Side-chain replacements in a nanobody against a Nonomuraea S24-like peptidase

The starting design is a 120-residue nanobody that sits against the strands, loops and a helix of an S24-like peptidase from Nonomuraea, mainly through its CDR2 and CDR3 loops. All structures and binding outcomes here are computed rather than measured.

Target: MRVRVEGDSMRPGLMPGDWLLVRRGATVHPGDLVVARLPGDPGRLIVKRAQWHGRDGWWLESDNQRASGRRDSWDFGPVSDIVGRVVLRYWPLMRRRQEP

Starting design: QGQLVESGGGLVQPGGSLRLSCADAGSDFASHNMGWYRQAPGKERELVARIYNSGVTKYADFVKGRFTISRDNAKSTLYLQMNSLKPEDTAMYYCAKYAYYSIYSYKTYWGQGTRVTVSA

Modelled complex:
Amino acid sequence: MRVRVEGDSMRPGLMPGDWLLVRRGATVHPGDLVVARLPGDPGRLIVKRAQWHGRDGWWLESDNQRASGRRDSWDFGPVSDIVGRVVLRYWPLMRRRQEP
Amino acid sequence: QGQLVESGGGLVQPGGSLRLSCADAGSDFASHNMGWYRQAPGKERELVARIYNSGVTKYADFVKGRFTISRDNAKSTLYLQMNSLKPEDTAMYYCAKYAYYSIYSYKTYWGQGTRVTVSA
């Protein structure tokens, strides 16, 4: 599954226009980037960071809280329906990823 | 980078206050998001508050304005001011630091915890 990043909620690691490869139904671990359905608008997909798993699902957060747009678990709580795990940002082409 | 030491826990009466501290002996404190978690006996660990490197703060609903998370980057120290304490706040309180390795993963470092007991 291929997804294009929109908006600024996952900056600086993910930028608008980035293309992601998503493995549907993949096992999720804390710290993974995931694709989920927006609660209240399930036709809309969101990209978030899975922080921890509790009884009611994954706590999902925007990496850039100033641009979250009320679209993470601080606003809609934990999420049980994860579409898939981001396995690669494949466009634009980049070298091996390391945080500064 | 796994060198977080919590302090400031203790026994307090309902309605009382405590200030928890978490000293980070690791590097680059200011660039990390931080958080406080708690775990009561027989219960799952739960998020209390987060503070982001941008200064944005977020709180669990049960906090209801009673707690304030803050940080002092010059001292590499995270704080939790706890006011209007209730018996249900009795728990081990843990400091957490979130270190990013890449956009694909990060690691959470935990302290050993400090105990808070609120009893009449």

Numbering is sequential along each chain and follows no antibody scheme. Binder Leu47, Arg50, Tyr52 and Lys58 gather around target Trp74, and Arg50 and Tyr52 also bond to target Glu61. In CDR3, Tyr100, Ile103 and Tyr106 meet target Arg49, while Tyr104 lies against target Leu88.

The first design changes binder lysine 58, which rests on target Trp74, to valine. The model expects binding to fall. No reliable pose emerges, but valine may be too short to cover the indole ring.

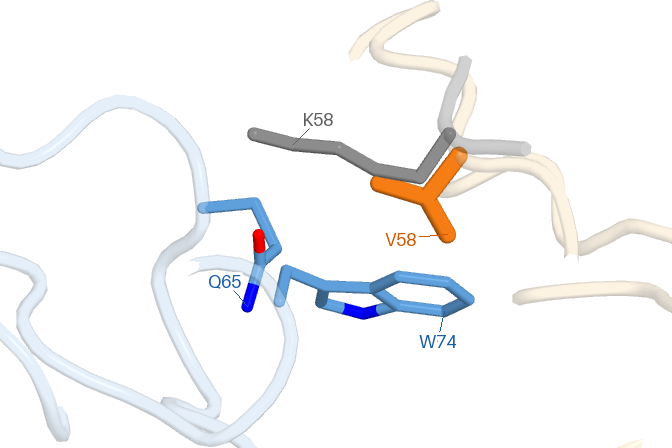
Lysine 58 to valine near target Gln65 and Trp74, with the old side chain gray, the new one orange and target residues blue. Each close-up shows one of several predicted models, with close polar atoms joined by dashes; the description keeps to bonds found in a majority of the models.

Binder lysine 58 to tyrosine, beside target Trp74, is paired with serine 102 to asparagine, at a position without steady contact. Predicted binding is far below that of the starting design. The pose is uncertain, and neither replacement can be blamed alone.

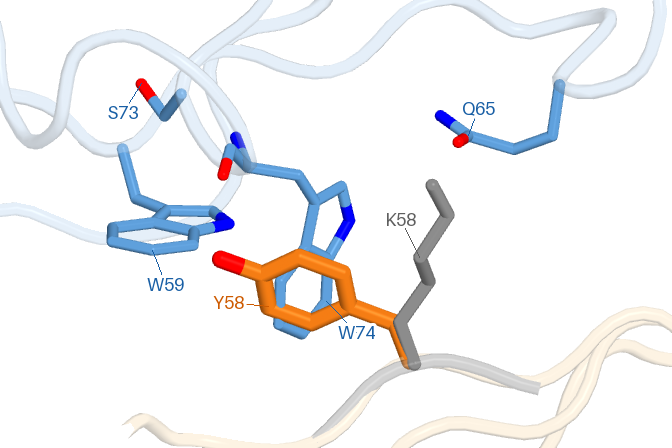
Lysine 58 to tyrosine, laid onto the earlier design's pose, with target Trp59, Gln65, Ser73 and Trp74.

Binder arginine 50 to lysine and tyrosine 52 to glutamine alter two residues that touch target Glu61 and Trp74. The pair is predicted to be strongly affinity-reducing. No dependable pose results, though shorter side chains could plausibly disrupt the bonds to Glu61.

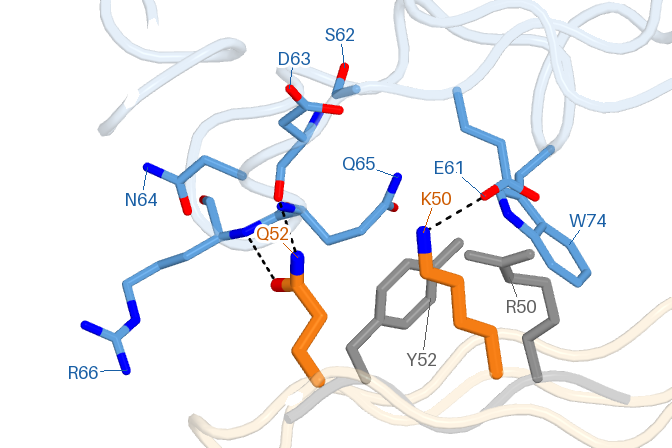
Arginine 50 to lysine and tyrosine 52 to glutamine, with target Glu61, Gln65, Arg66 and Trp74.

Another design takes binder lysine 58, on target Trp74, to arginine. This variant shows improved predicted binding and becomes the best design so far. Arg58 still lies on Trp74 and adds hydrogen bonds to the side chain and backbone of target Gln65. These guanidinium bonds probably outweigh repulsion from nearby target Arg70.

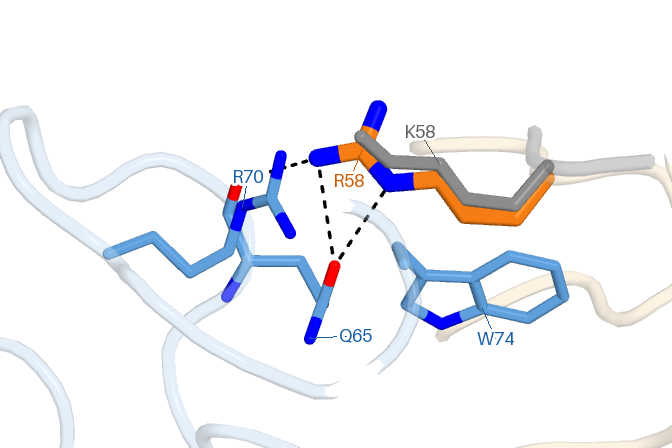
Lysine 58 to arginine, with target Gln65, Arg70 and Trp74.

Binder tyrosine 98, which only grazes target Gln51, changes to aspartate. The replacement stabilizes the modelled complex and is kept. Asp98 is just as peripheral; elsewhere, binder Leu47 gains contact with target Trp59 and binder Arg50 loses its packing against target Glu61. The contacts give no clear explanation, although a negative charge may suit this arginine-rich target.

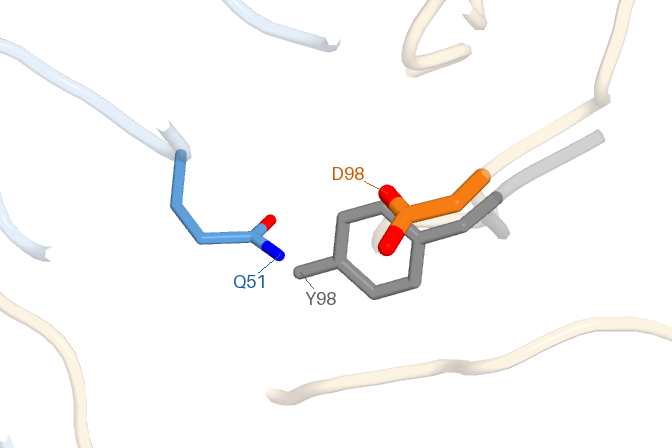
Tyrosine 98 to aspartate, with target Gln51.

Binder tyrosine 101 to threonine comes with serine 105 to threonine. Tyr101 has no steady partner, while Ser105 hydrogen-bonds to target Asp32. Binding is expected to rise, and both replacements are carried forward. Thr105 keeps the bond and adds packing against Asp32, Thr101 makes no lasting contact, and binder Tyr37 gains a hydrogen bond to target Gln51. The added methyl at 105 may help, but the gain belongs to the pair.

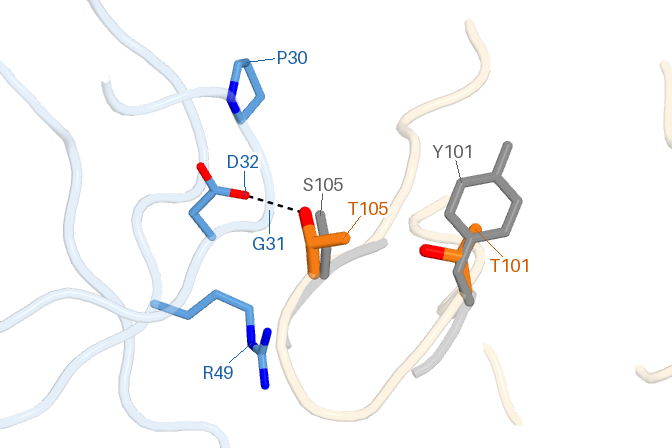
Serine 105 to threonine and tyrosine 101 to threonine, with target Pro30, Gly31, Asp32 and Arg49.

Binder tyrosine 104 changes to glycine. The tyrosine lies along target Val86 to Arg89 and hydrogen-bonds to the backbones of target Leu33 and Arg89. Predicted binding is sharply down against the best design so far. Gly104 merely brushes Leu33, and binder Tyr37 and Glu44 lose contacts too, suggesting that the ring anchors the wider interface.

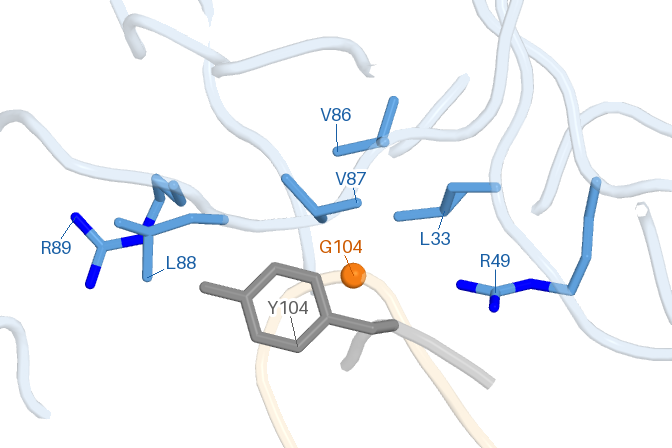
Tyrosine 104 to glycine, with target Leu33, Arg49 and Val86 to Arg89.

Binder tyrosine 59, at the fringe of target Trp74, changes to leucine. The prediction is roughly affinity-neutral, so Tyr59 stays. Leucine makes the same glancing contact, which probably contributes little.

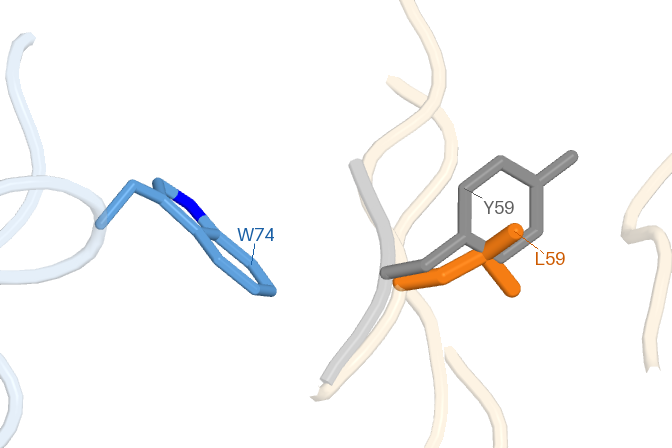
Tyrosine 59 to leucine, with target Trp74.

Binder isoleucine 103, whose backbone hydrogen-bonds to target Arg49, changes to valine. The variant shows essentially unchanged predicted binding and is not kept. Val103 retains the bond and touches target Gly13, so the extra carbon of isoleucine seems dispensable.

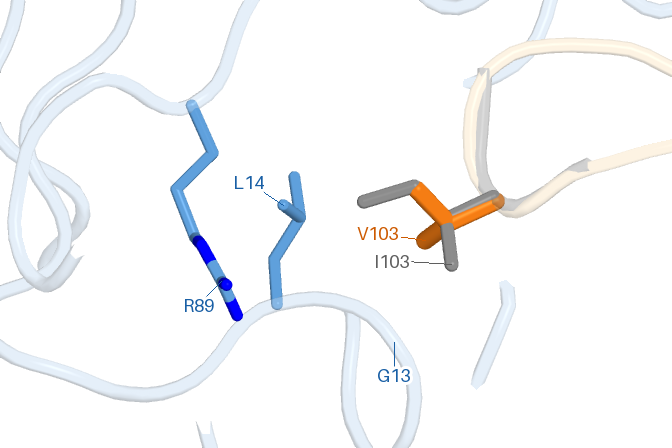
Isoleucine 103 to valine, with target Gly13, Leu14 and Arg89.

Binder tyrosine 52 to proline is combined with isoleucine 103 to tyrosine. Tyr52 contacts target Glu61, Gln65 and Trp74, and Ile103 bonds to target Arg49. Together the replacements greatly destabilize the modelled complex, leaving no trustworthy pose. Proline lacks the hydrogen-bonding hydroxyl and tyrosine may crowd position 103, but their effects cannot be separated.

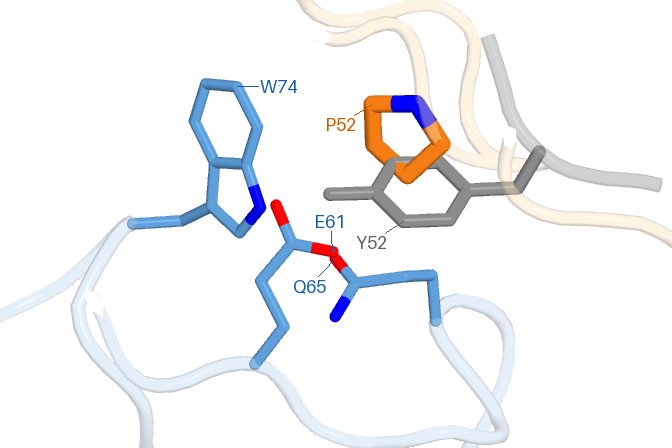
Tyrosine 52 to proline, with target Glu61, Gln65 and Trp74.

Binder serine 54, whose backbone hydrogen-bonds to target Arg66, changes to valine. The model expects binding to hold, and Ser54 stays. Valine adds packing against Arg66 and preserves the bond, which presumably depends little on the side chain.

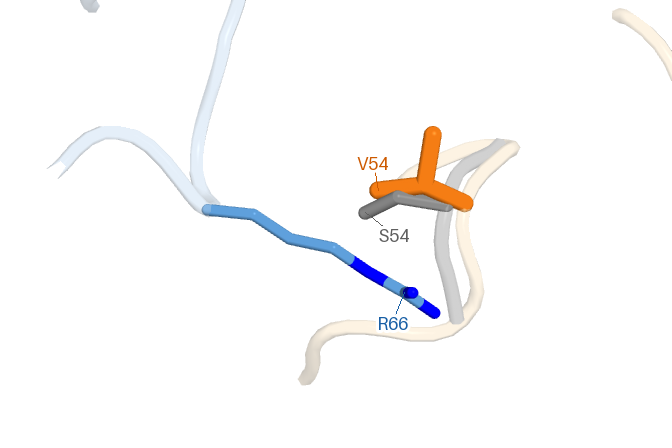
Serine 54 to valine, with target Arg66.

Binder arginine 50, which forms a salt bridge with target Glu61 and lies against target Gln51 and Trp74, changes to isoleucine. Computed binding drops far below the best design so far. The binder cannot be placed with confidence, possibly because a short, nonpolar side chain leaves Glu61 without its charge partner.

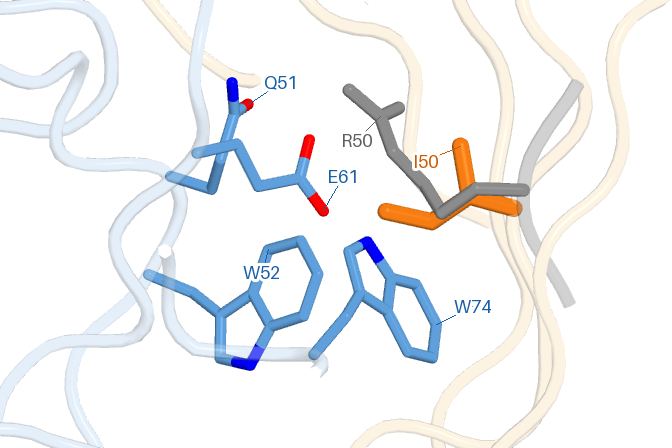
Arginine 50 to isoleucine, with target Gln51, Trp52, Glu61 and Trp74.

Binder arginine 58, which spans target Gln65 and Trp74, changes to serine. The model classes this as affinity-reducing. Ser58 still touches Trp74 but appears too short to bond to Gln65, and binder Tyr37 and Glu44 also lose contacts.

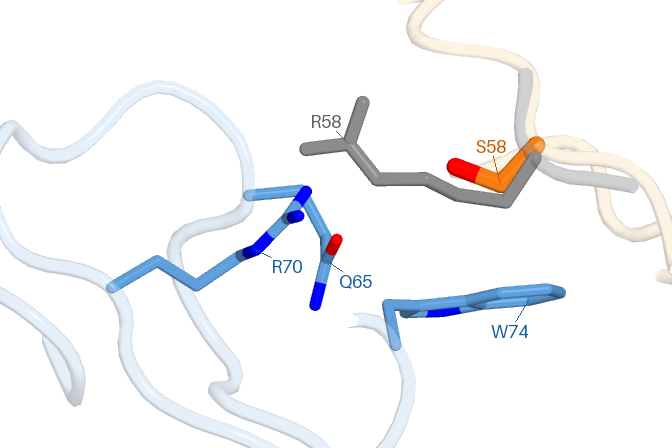
Arginine 58 to serine, with target Gln65, Arg70 and Trp74.

Binder histidine 32 to tyrosine accompanies threonine 105 to serine. His32, in CDR1, has no steady contact, while Thr105 bonds to and rests against target Asp32. The variant shows about the same predicted binding, and neither replacement is kept. Tyr32 finds no partner, and Ser105 keeps only the hydrogen bond. Binder Tyr106 gains a backbone bond to target Gly31, perhaps offsetting the loss of binder Tyr100 from target Arg49.

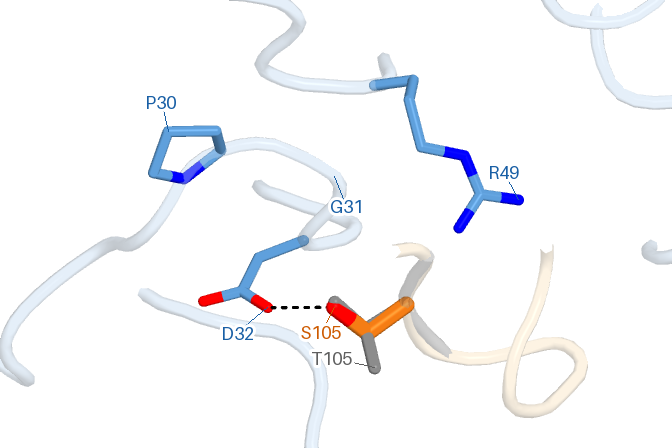
Threonine 105 to serine, with target Pro30, Gly31, Asp32 and Arg49.

Binder aspartate 98, in marginal contact with target Gln51, changes to valine. This is predicted to destabilize the complex severely. Val98 has no steady contact, and hydrogen bonds disappear from binder Tyr37 to target Gln51 and from binder Arg58 to the target Gln65 backbone. Since aspartate outperforms both tyrosine and valine, it may act indirectly, through charge or loop shape.

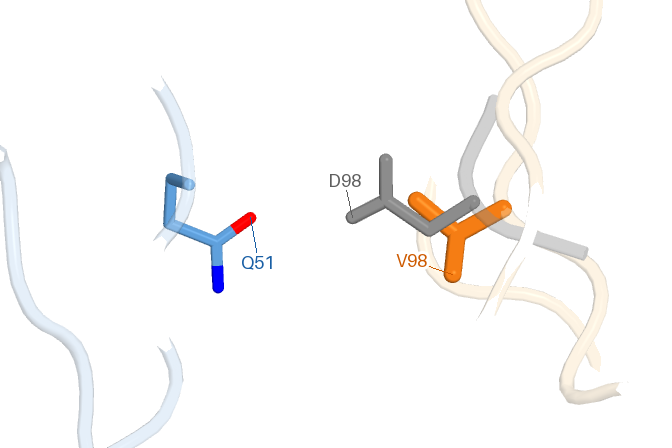
Aspartate 98 to valine, with target Gln51.

Binder tyrosine 59 to phenylalanine and threonine 105 to serine alter residues that skim target Trp74 and bond to target Asp32, respectively. Binding is expected to hold, and the pair is not adopted. Both contacts persist, although the packing against Asp32 goes, suggesting that the hydroxyl at 105 may suffice without the methyl.

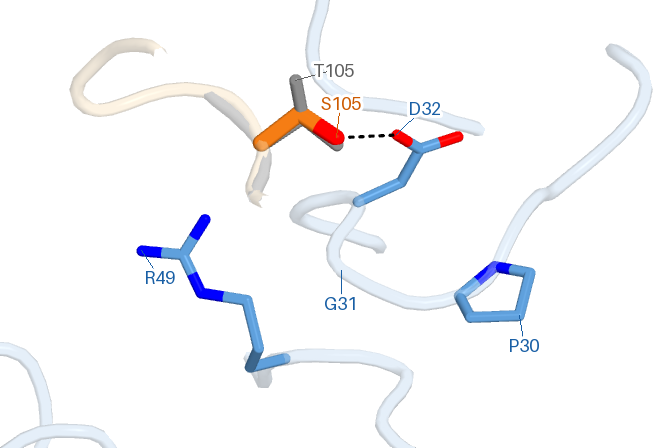
Threonine 105 to serine, with target Pro30, Gly31, Asp32 and Arg49.

Binder arginine 58, bonded to target Gln65 and resting on target Trp74, changes to tryptophan. Predicted binding is steeply down against the best design so far. Trp58 touches target Arg70 and Trp74 and bonds to the Gln65 side chain, but the bond to its backbone is lost, as are contacts from binder Tyr37 and Glu44. The rigid, bulky ring may shift the binder.

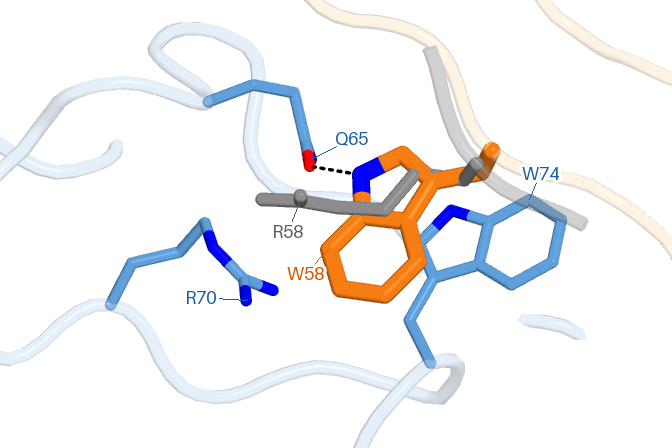
Arginine 58 to tryptophan, with target Gln65, Arg70 and Trp74.

Binder serine 54, with its backbone bond to target Arg66, changes to asparagine. The replacement is computed to be about affinity-neutral and is not kept. Like valine, asparagine retains the bond and adds packing against Arg66, again suggesting that the backbone does the work.

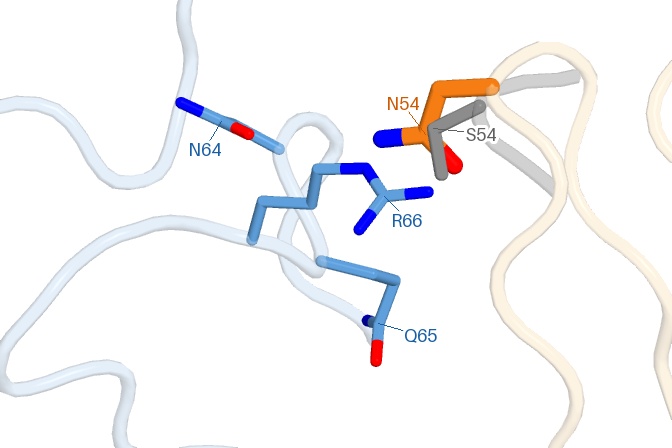
Serine 54 to asparagine, with target Asn64, Gln65 and Arg66.

The best design overall carries lysine 58 to arginine, tyrosine 98 to aspartate, tyrosine 101 to threonine and serine 105 to threonine. It is predicted to bind far better than the starting design, with a confidently modelled interface.

Final design: QGQLVESGGGLVQPGGSLRLSCADAGSDFASHNMGWYRQAPGKERELVARIYNSGVTRYADFVKGRFTISRDNAKSTLYLQMNSLKPEDTAMYYCAKDAYTSIYTYKTYWGQGTRVTVSA

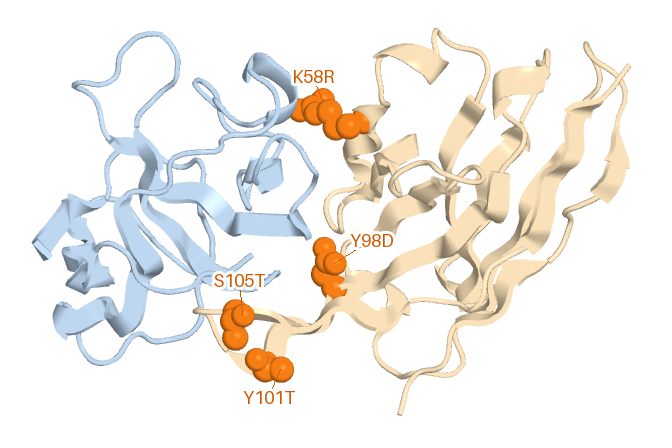
The whole final complex, with the target pale blue, the binder pale orange and side chains that differ from the start as orange spheres.

The predictions favor a binder that holds two patches of this target. Around target Glu61, Gln65 and Trp74, they favor arginine at binder position 50 for the salt bridge and a long, hydrogen-bonding arginine at 58. Tyrosine at 52 probably matters too, though it is replaced only alongside other residues. Along target Val86 to Arg89, they favor tyrosine at binder position 104. They also prefer aspartate at 98, and threonine at 101 together with a small hydroxyl side chain at 105, facing target Asp32. Binder positions 54 and 59 tolerate the replacements tried, and 103 accepts valine. The choices to avoid are short or aromatic side chains at 58, a nonpolar residue at 50, valine or tyrosine at 98, and glycine at 104.